An aspartate on an exposed strand, with a leucine, a lysine and a tyrosine from an antibody gathered around it, was the landmark of this site. It belonged to our target, a bacterial multi-ubiquitin domain-containing protein, and the binder was an antibody Fv. Every structure and binding change here was predicted by computation rather than observed in an experiment.

The target sequence was: MTSRDADKGFDIIVNGTNHSVPNDEVSFDQVVDIAYPSGGRGPLITYTVDFYNGAGRPPEGKLTKDQKAKIKDGTVFNVTRTDRS

The starting design was: VH: DVQLQESGPSLVKPSQTLSLTCSVTGDSVSSTYWSWIRKFPGNRLEYMGFVYNSGSAEYNPSLKSRISITRDTSKNQYYLDLNSVTTEDTATYYCANALLRYWGQGTLVTVSA VL: DIVLTQSPATLSVTPGNSVSLSCRASQSIGNSLHWYQQKSHESPRLLIKYASTRMSGIPSRFSGSGSGTDFTLSINSVETEDFGMYFCQQSKTKIQTFGGGTKLEIK

Co-folded model of the target and the binder:
Amino acid sequence: MTSRDADKGFDIIVNGTNHSVPNDEVSFDQVVDIAYPSGGRGPLITYTVDFYNGAGRPPEGKLTKDQKAKIKDGTVFNVTRTDRS
Amino acid sequence: DVQLQESGPSLVKPSQTLSLTCSVTGDSVSSTYWSWIRKFPGNRLEYMGFVYNSGSAEYNPSLKSRISITRDTSKNQYYLDLNSVTTEDTATYYCANALLRYWGQGTLVTVSA
Amino acid sequence: DIVLTQSPATLSVTPGNSVSLSCRASQSIGNSLHWYQQKSHESPRLLIKYASTRMSGIPSRFSGSGSGTDFTLSINSVETEDFGMYFCQQSKTKIQTFGGGTKLEIK
């Protein structure tokens, strides 16, 4: 059993596109990979993740590298990539 | 529960701007994305665009620069403006949430001289 | 631009019989395909999300299948309340698109 419904994921929105994820929480790295699948990592690359309409408390805020966000259908993530190279 | 309701004129003359309001209850226009969709005579549906929770918007390229989608967080409303309309813009206009799960009732707008 | 082609345009069916509605995408959309029902004078109603996940409250006679470019909505033992328009819709892109629709009508 990997979701609340045998075939149901959680429907989230990342940078304006809709995505289904299997668990009721997402990590910083999962969201970054959804938003920028070829974005890469490095010392000159910074990702900022803001979320809204989450399932936790508070329901909105910033998601930091070591955190996970509780999600529900309609949770929004805005991911910004900054490359200083 | 989220509820959406379209309002605006039912008749617009060619070359004018079609302006519609979506009033949202049960959710905040600043918490998620909000869409406009239209259905032409003959049952063809067209996704027109959406406004981000930040207030910026994305538009269907078929509408080019004729379309503007905006919001007013203090009124909990978002808006459609479609410039330079022709009779081909006659349609039923719907507002809907980002996941297209909650829809307004739709409002028929006729463009006629 | 992702084009969704629905076929047939019209299905005439006697209640109690089963039908299948087709939606084909011009390029792969994974499972980002959704099915809506729209009856006269009503707003679209989401039936199936992500190709095969039936929404809460939708009768079990509705089911969806497919992935990539070829998708099917099946209705087992059509009931009189099922008549109306059916649309597929893709959410792979920011500007989503709908198929042309299939009209399900009584034979």
């Amino acid at each position: 059993m990997t979701s609340r419904d045998a075939d149901k994921g959680f429907d989230i929105i990342v940078n304006g596109t809709n995505h289904s994820v299997p668990n009721d929480e997402v990590s910083f790295d999962q969201v970054v990979d959804i938003a920028y699948p070829s974005g890469g990592r490095g010392p000159l690359i910074t990702y900022t993740v803001d979320f809204y309409n989450g399932a936790g408390r508070p329901p909105e805020g910033k998601l930091t590298k070591d955190q996970k966000a509780k999600i529900k259908d309609g949770t929004v993530f805005n991911v910004t990539r900054t490359d200083r190279s | 529960d989220v509820q959406l309701q379209e309002s605006g004129p039912s008749l617009v003359k060619p070359s004018q701007t079609l302006s519609l309001t979506c009033s949202v209850t049960g959710d905040s226009v600043s918490s998620t994305y909000w869409s406009w969709i239209r259905k032409f005579p003959g049952n063809r549906l067209e996704y027109m665009g959406f406004v981000y929770n930040s207030g910026s918007a994305e538009y269907n390229p078929s509408l080019k620069s004729r379309i503007s989608i905006t919001r007013d967080t203090s009124k909990n409303q978002y808006y459609l403006d479609l410039n330079s309309v022709t009779t081909e813009d006659t349609a039923t206009y719907y507002c809907a949430n980002a996941l297209l799960r909650y829809w307004g009732q739709g409002t028929l707008v006729t463009v006629s001289a | 631009d992702i084009v969704l082609t629905q076929s047939p345009a019209t299905l005439s069916v006697t209640p109690g019989n089963s039908v299948s509605l087709s939606c084909r995408a011009s390029q792969s959309i994974g499972n980002s395909l959704h099915w809506y029902q729209q009856k006269s004078h009503e707003s679209p109603r989401l039936l199936i999300k992500y190709a095969s996940t039936r929404m809460s409250g939708i009768p079990s006679r509705f089911s969806g299948s497919g992935s990539g470019t070829d998708f099917t909505l099946s209705i087992n033992s059509v009931e009189t309340e099922d008549f109306g328009m059916y649309f597929c819709q893709q959410s792979k892109t920011k500007i989503q698109t709908f198929g042309g629709g299939t009209k399900l009508e009584i034979k």

I'll mark binder residues HC or LC, for heavy or light chain, numbered sequentially along each; unmarked residues are the target's. That aspartate was D11, and its partners were HC L99, LC K49 and LC Y50. Nearby, HC Y33 lay across target I13, G16 and V76. Each variant was built on, and compared with, the best so far, the working design.

With HC L99H introduced, the predicted affinity for the target fell. The leucine, in the third heavy-chain loop, had rested against target D11, I13 and D73, whereas histidine only grazed D11. The binder shifted, losing contacts with target Y52 and N18. A flat, polar ring probably fitted this spot less well than a branched hydrocarbon.

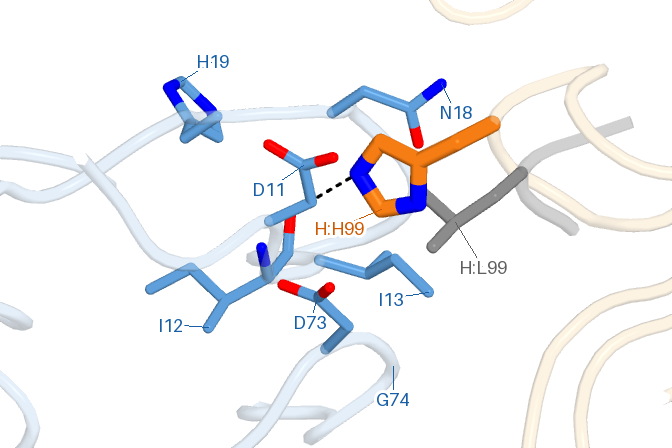
HC L99H near target D11, I13 and D73, with the old side chain gray, the new one orange and target residues blue. Dashes in these pictures mark polar contacts in a single prediction; a bond that most other predictions lack is treated as absent in the text.

The effect of LC R54W was computed to be favorable for binding. Arginine had made no lasting contact from the second light-chain loop. Tryptophan lay against target R4, and its backbone hydrogen-bonded to that of D5, while LC K49 gained a salt bridge to D7. An aromatic face plausibly suited the target's arginine better than another positive charge did. This became the working design.

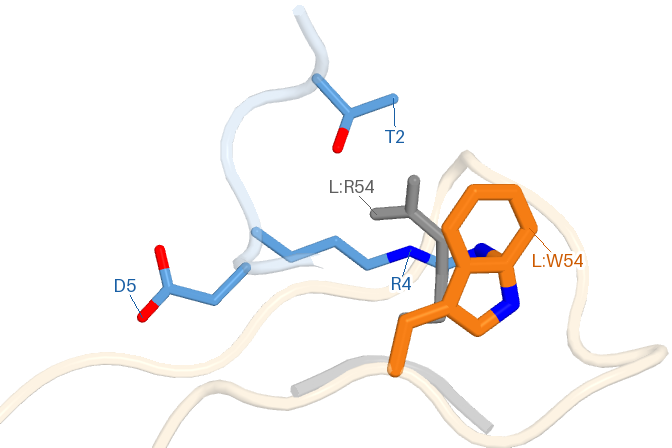
LC R54W beside target T2, R4 and D5.

Next came HC Y33E with the reversal LC W54R, a predicted improvement on the working design. Glutamate only brushed the surface that tyrosine had covered, giving up hydrogen bonds to G16 and N78, and the tryptophan's contacts vanished. However, HC T32 gained a hydrogen bond to the G74 backbone, the HC A98 backbone gained one to N18, and HC Y52 settled against G16.

Because this variant differed from the start only by HC Y33E, that replacement earned the credit. Perhaps removing the bulky ring let neighboring loops sit closer. Both changes were carried forward.

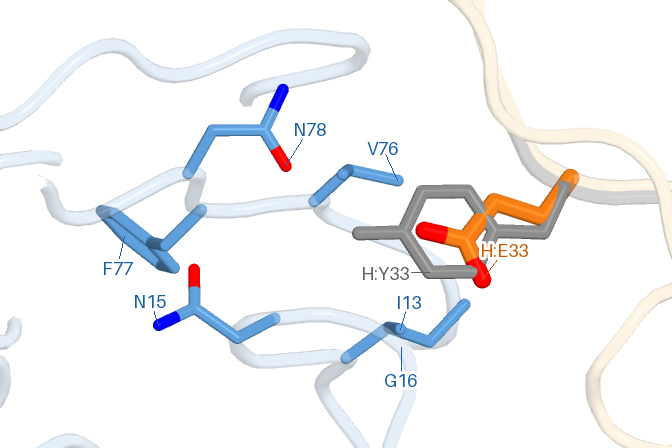
HC Y33E facing target I13, G16, V76 and N78.

With HC R101K in place, modelled affinity held steady. Arginine had formed salt bridges to target D11 and D73, and lysine kept neither. Such bridges may bring little net benefit when water competes for the charges. The working design retained arginine.

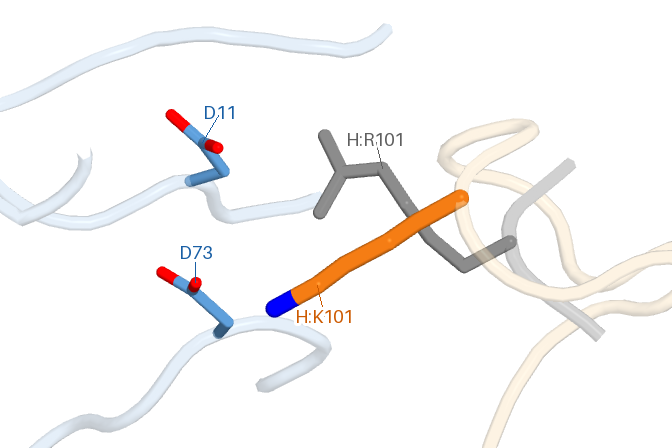
HC R101K beside target D11 and D73.

The predicted effect of LC Y50N/S52H/K94N was strongly unfavorable. The tyrosine had leaned on target S20, the lysine had skimmed N15, G16 and T17, and the serine had no regular partner. The variant could not be placed reliably, so its contacts offered no explanation.

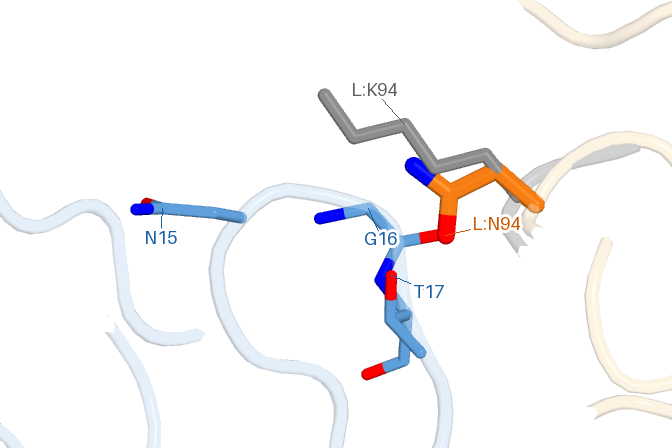
LC K94N near target N15, G16 and T17, with the variant laid onto the earlier design's pose.

HC T32L/F50T/R101Y was, by prediction, a large step back from the working design. Leucine touched target N53 but lacked the hydroxyl that had bonded to G74. Threonine lost the phenylalanine's contact with G16, and tyrosine replaced the salt bridges with packing and a hydrogen bond to D11. HC A98 also let go of I13 and N18. Gains elsewhere apparently did not compensate, though no single replacement could be blamed.

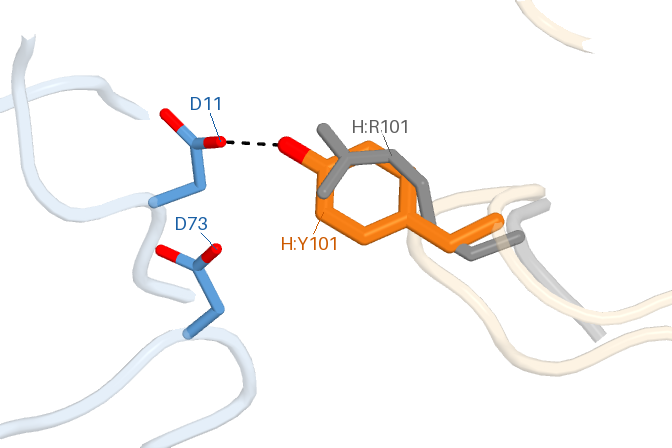
HC R101Y next to target D11 and D73.

When HC Y52F and LC K49N/S52H went in together, computed affinity dropped sharply. HC Y52 had rested on target G16, and LC K49, a framework residue, had paired with D11. Losing that charge pair might have mattered, but there was no trustworthy pose to check.

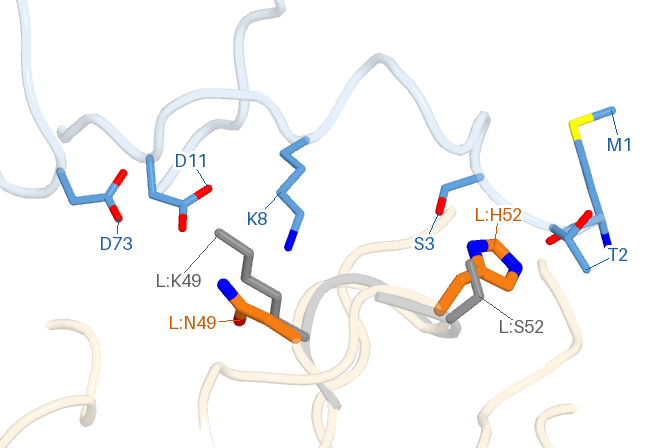
LC K49N/S52H overlaid on the earlier design's pose, with target S3, K8, D11 and D73.

LC S52H alone was predicted to be neutral for binding. Neither serine nor histidine held a stable contact, and serine stayed. This suggested that the two earlier losses involving this histidine came from the accompanying replacements, or from the combinations.

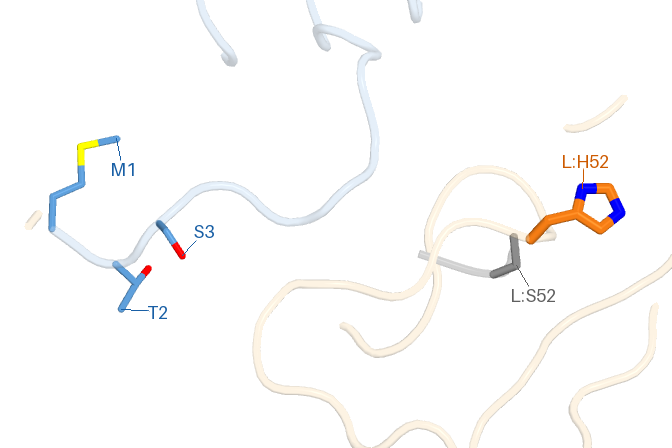
LC S52H near target M1, T2 and S3.

HC L99I brought essentially no predicted change from the working design. Isoleucine kept target D11 and D73 and exchanged N18 for I13. Set beside the histidine result, this pointed to a preference for an aliphatic side chain, with some freedom in its branching. Leucine remained.

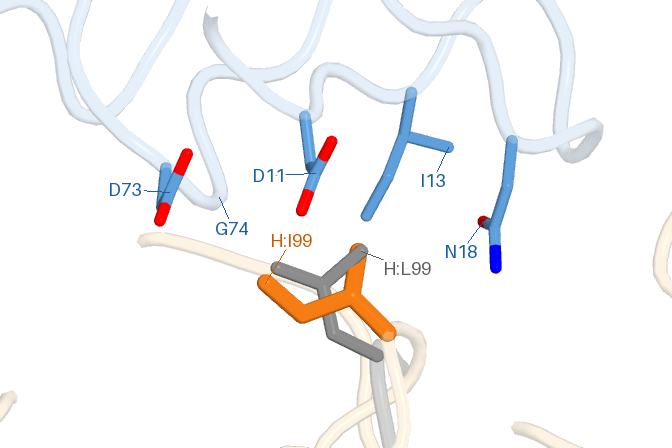
HC L99I among target D11, I13, N18 and D73.

With HC F50Y/N53Y and LC T53E introduced, expected affinity fell steeply. HC F50 had covered target G16, and HC N53 had touched target Y52 while hydrogen-bonding to N78; LC T53 had no settled contact. No dependable pose emerged, so crowding by the new tyrosines was only a guess.

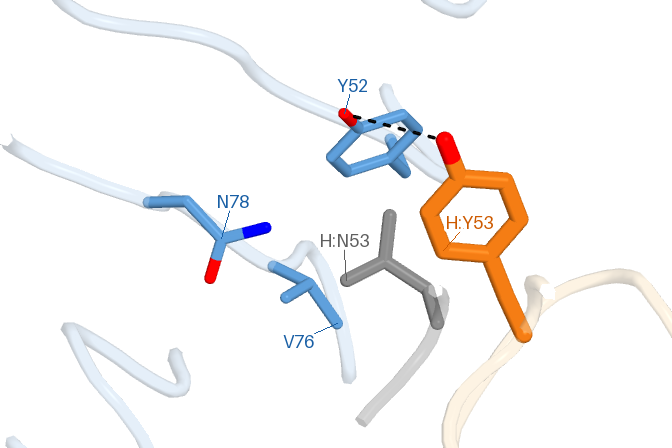
HC N53Y facing target Y52, V76 and N78.

The computed effect of HC F50G/A98I was unfavorable. Isoleucine preserved the alanine's contact with I13 and its backbone bond to N18, and neighbors even gained packing. Glycine, though, lost the contact with target G16. Since a ring can lie close against a residue with no side chain, its removal seemed the likelier cause, although neither replacement was tested alone.

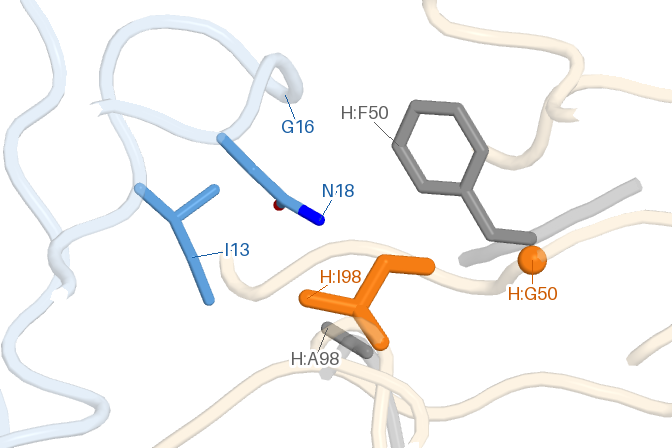
HC F50G/A98I around target I13, G16 and N18.

HC F50Q with LC Y50N was a major predicted regression from the working design. Rings that had met target G16 and S20 both became smaller, polar amides, and the binder's position became uncertain. Lost aromatic packing was a reasonable but unconfirmed reading.

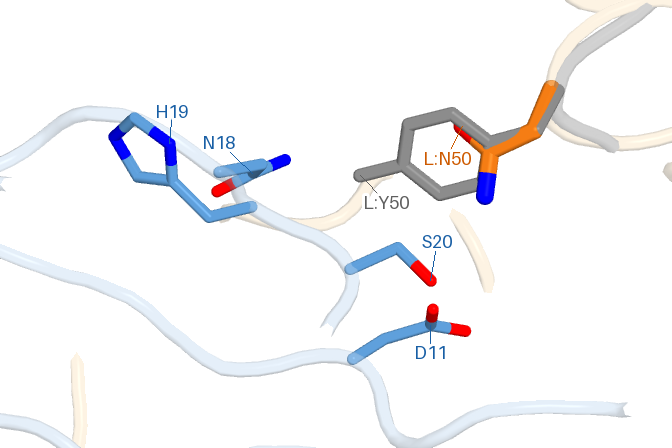
LC Y50N superimposed on the earlier design's pose, near target D11, N18, H19 and S20.

After HC S31D/E33R/Y52R, modelled affinity was far lower. The serine and glutamate had made only glancing contacts, and the tyrosine had met G16. A long, charged arginine at HC 33 might have sat badly by hydrophobic I13 and V76, but without a credible pose the cause stayed open.

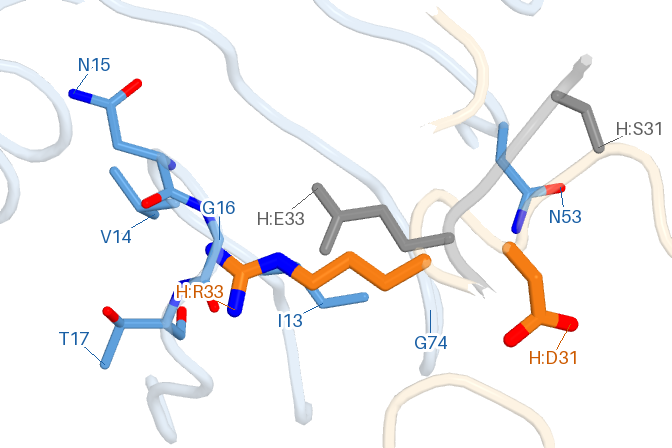
HC S31D/E33R placed on the earlier design's pose, with target I13, G16, N53 and G74.

HC S31Q/Y52R together with LC R54W was predicted to favor binding. Glutamine reached farther than serine, hydrogen-bonding to target E60 and the backbone of target N53. Arginine traded the tyrosine's G16 contact for packing against N15 and a hydrogen bond to N78. Tryptophan again engaged R4 and D5, and LC K49 regained its bridge to D7.

The tryptophan had helped by itself earlier, but the shares here could not be separated. HC Y52R had also appeared in the preceding loss, so its company evidently mattered. All three replacements entered the working design.

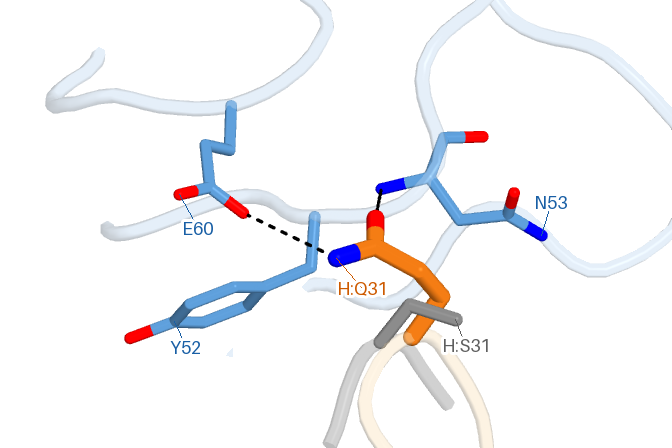
HC S31Q beside target Y52, N53 and E60.

HC R101N with LC K92L was computed to fall far behind that design. Asparagine lost the bridges to D11 and D73, and the binder adopted a different pose. Where lysine had grazed T17, leucine now met R41 and G42, outside the original site. Since HC R101K had shed the same bridges without evident cost, their loss alone seemed an insufficient explanation.

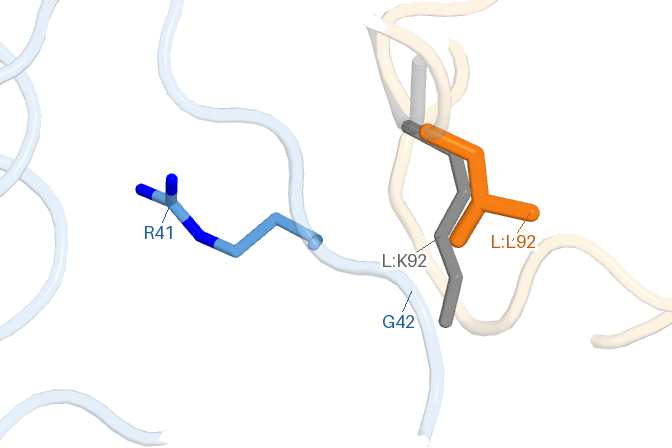
LC K92L near target R41 and G42, with the old binder laid onto the new pose.

With LC S91R introduced, predicted affinity declined greatly. Serine had lightly touched T17 and N18. Arginine pressed against N18, while HC A98 lost its backbone bond to that residue and HC L99 lost its packing there. The larger side chain appeared to displace the heavy-chain loop from its partner.

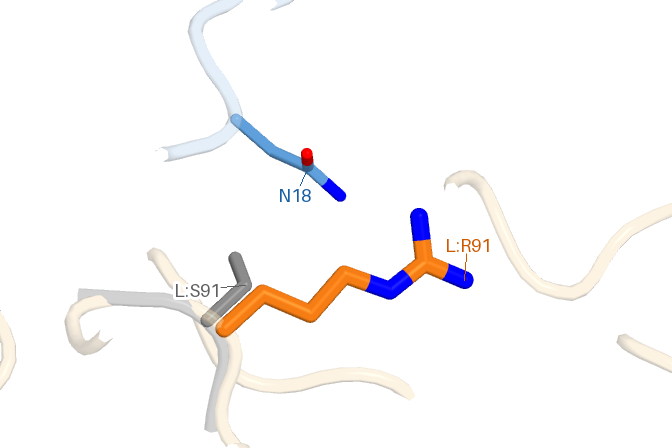
LC S91R next to target N18.

The modelled effect of HC Q31H was about neutral. Histidine kept the packing against target N53 but dropped the hydrogen bonds to N53 and E60, suggesting that those bonds were dispensable. Glutamine stayed.

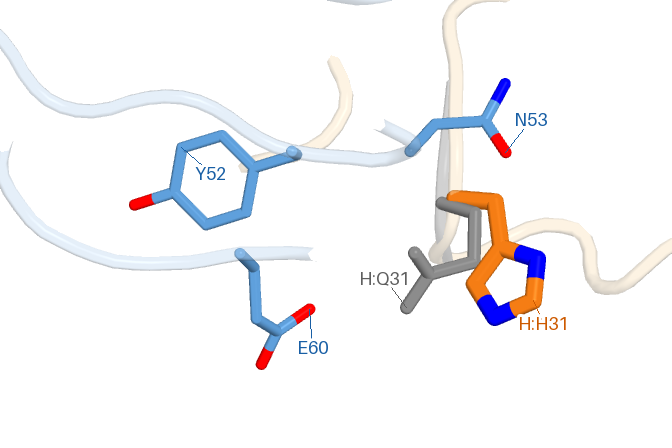
HC Q31H alongside target Y52, N53 and E60.

The best design overall therefore carried HC S31Q/Y33E/Y52R and LC R54W. It was predicted to bind far better than the start, with a confidently modelled interface.

Its sequence was: VH: DVQLQESGPSLVKPSQTLSLTCSVTGDSVSQTEWSWIRKFPGNRLEYMGFVRNSGSAEYNPSLKSRISITRDTSKNQYYLDLNSVTTEDTATYYCANALLRYWGQGTLVTVSA VL: DIVLTQSPATLSVTPGNSVSLSCRASQSIGNSLHWYQQKSHESPRLLIKYASTWMSGIPSRFSGSGSGTDFTLSINSVETEDFGMYFCQQSKTKIQTFGGGTKLEIK

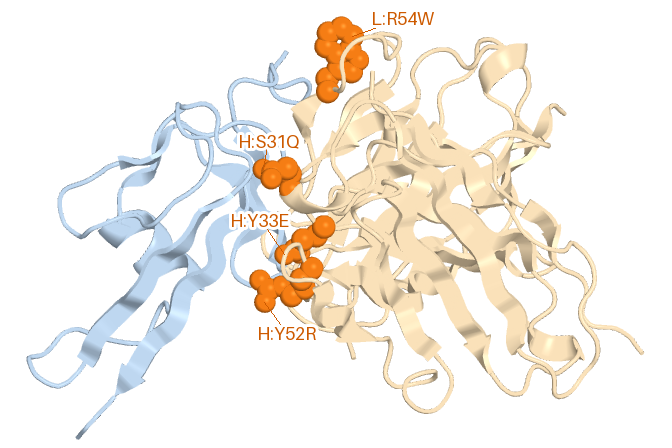
The final complex, with the target pale blue, the binder pale orange and the side chains of HC S31Q/Y33E/Y52R and LC R54W as orange spheres.

So what did this target want? The predictions most clearly favored glutamate over tyrosine at HC 33, facing I13, and tryptophan at LC 54, against R4. They favored leucine or isoleucine at HC 99, beside D11 and D73, and a small residue at LC 91, leaving N18 available to the HC A98 backbone.

Less directly, combined replacements supported keeping phenylalanine at HC 50 over G16, tyrosine at LC 50 over S20, and lysine at LC 49 by D7 and D11. They also supported hydrogen-bonding side chains at HC 52 and HC 53 for N78. HC 31 accepted glutamine or histidine, and HC 101 arginine or lysine.

The predictions argued against histidine at HC 99, arginine at LC 91, and combinations that stripped the rings from G16 or S20. They favored a new contact only when the rest of the interface could accommodate it.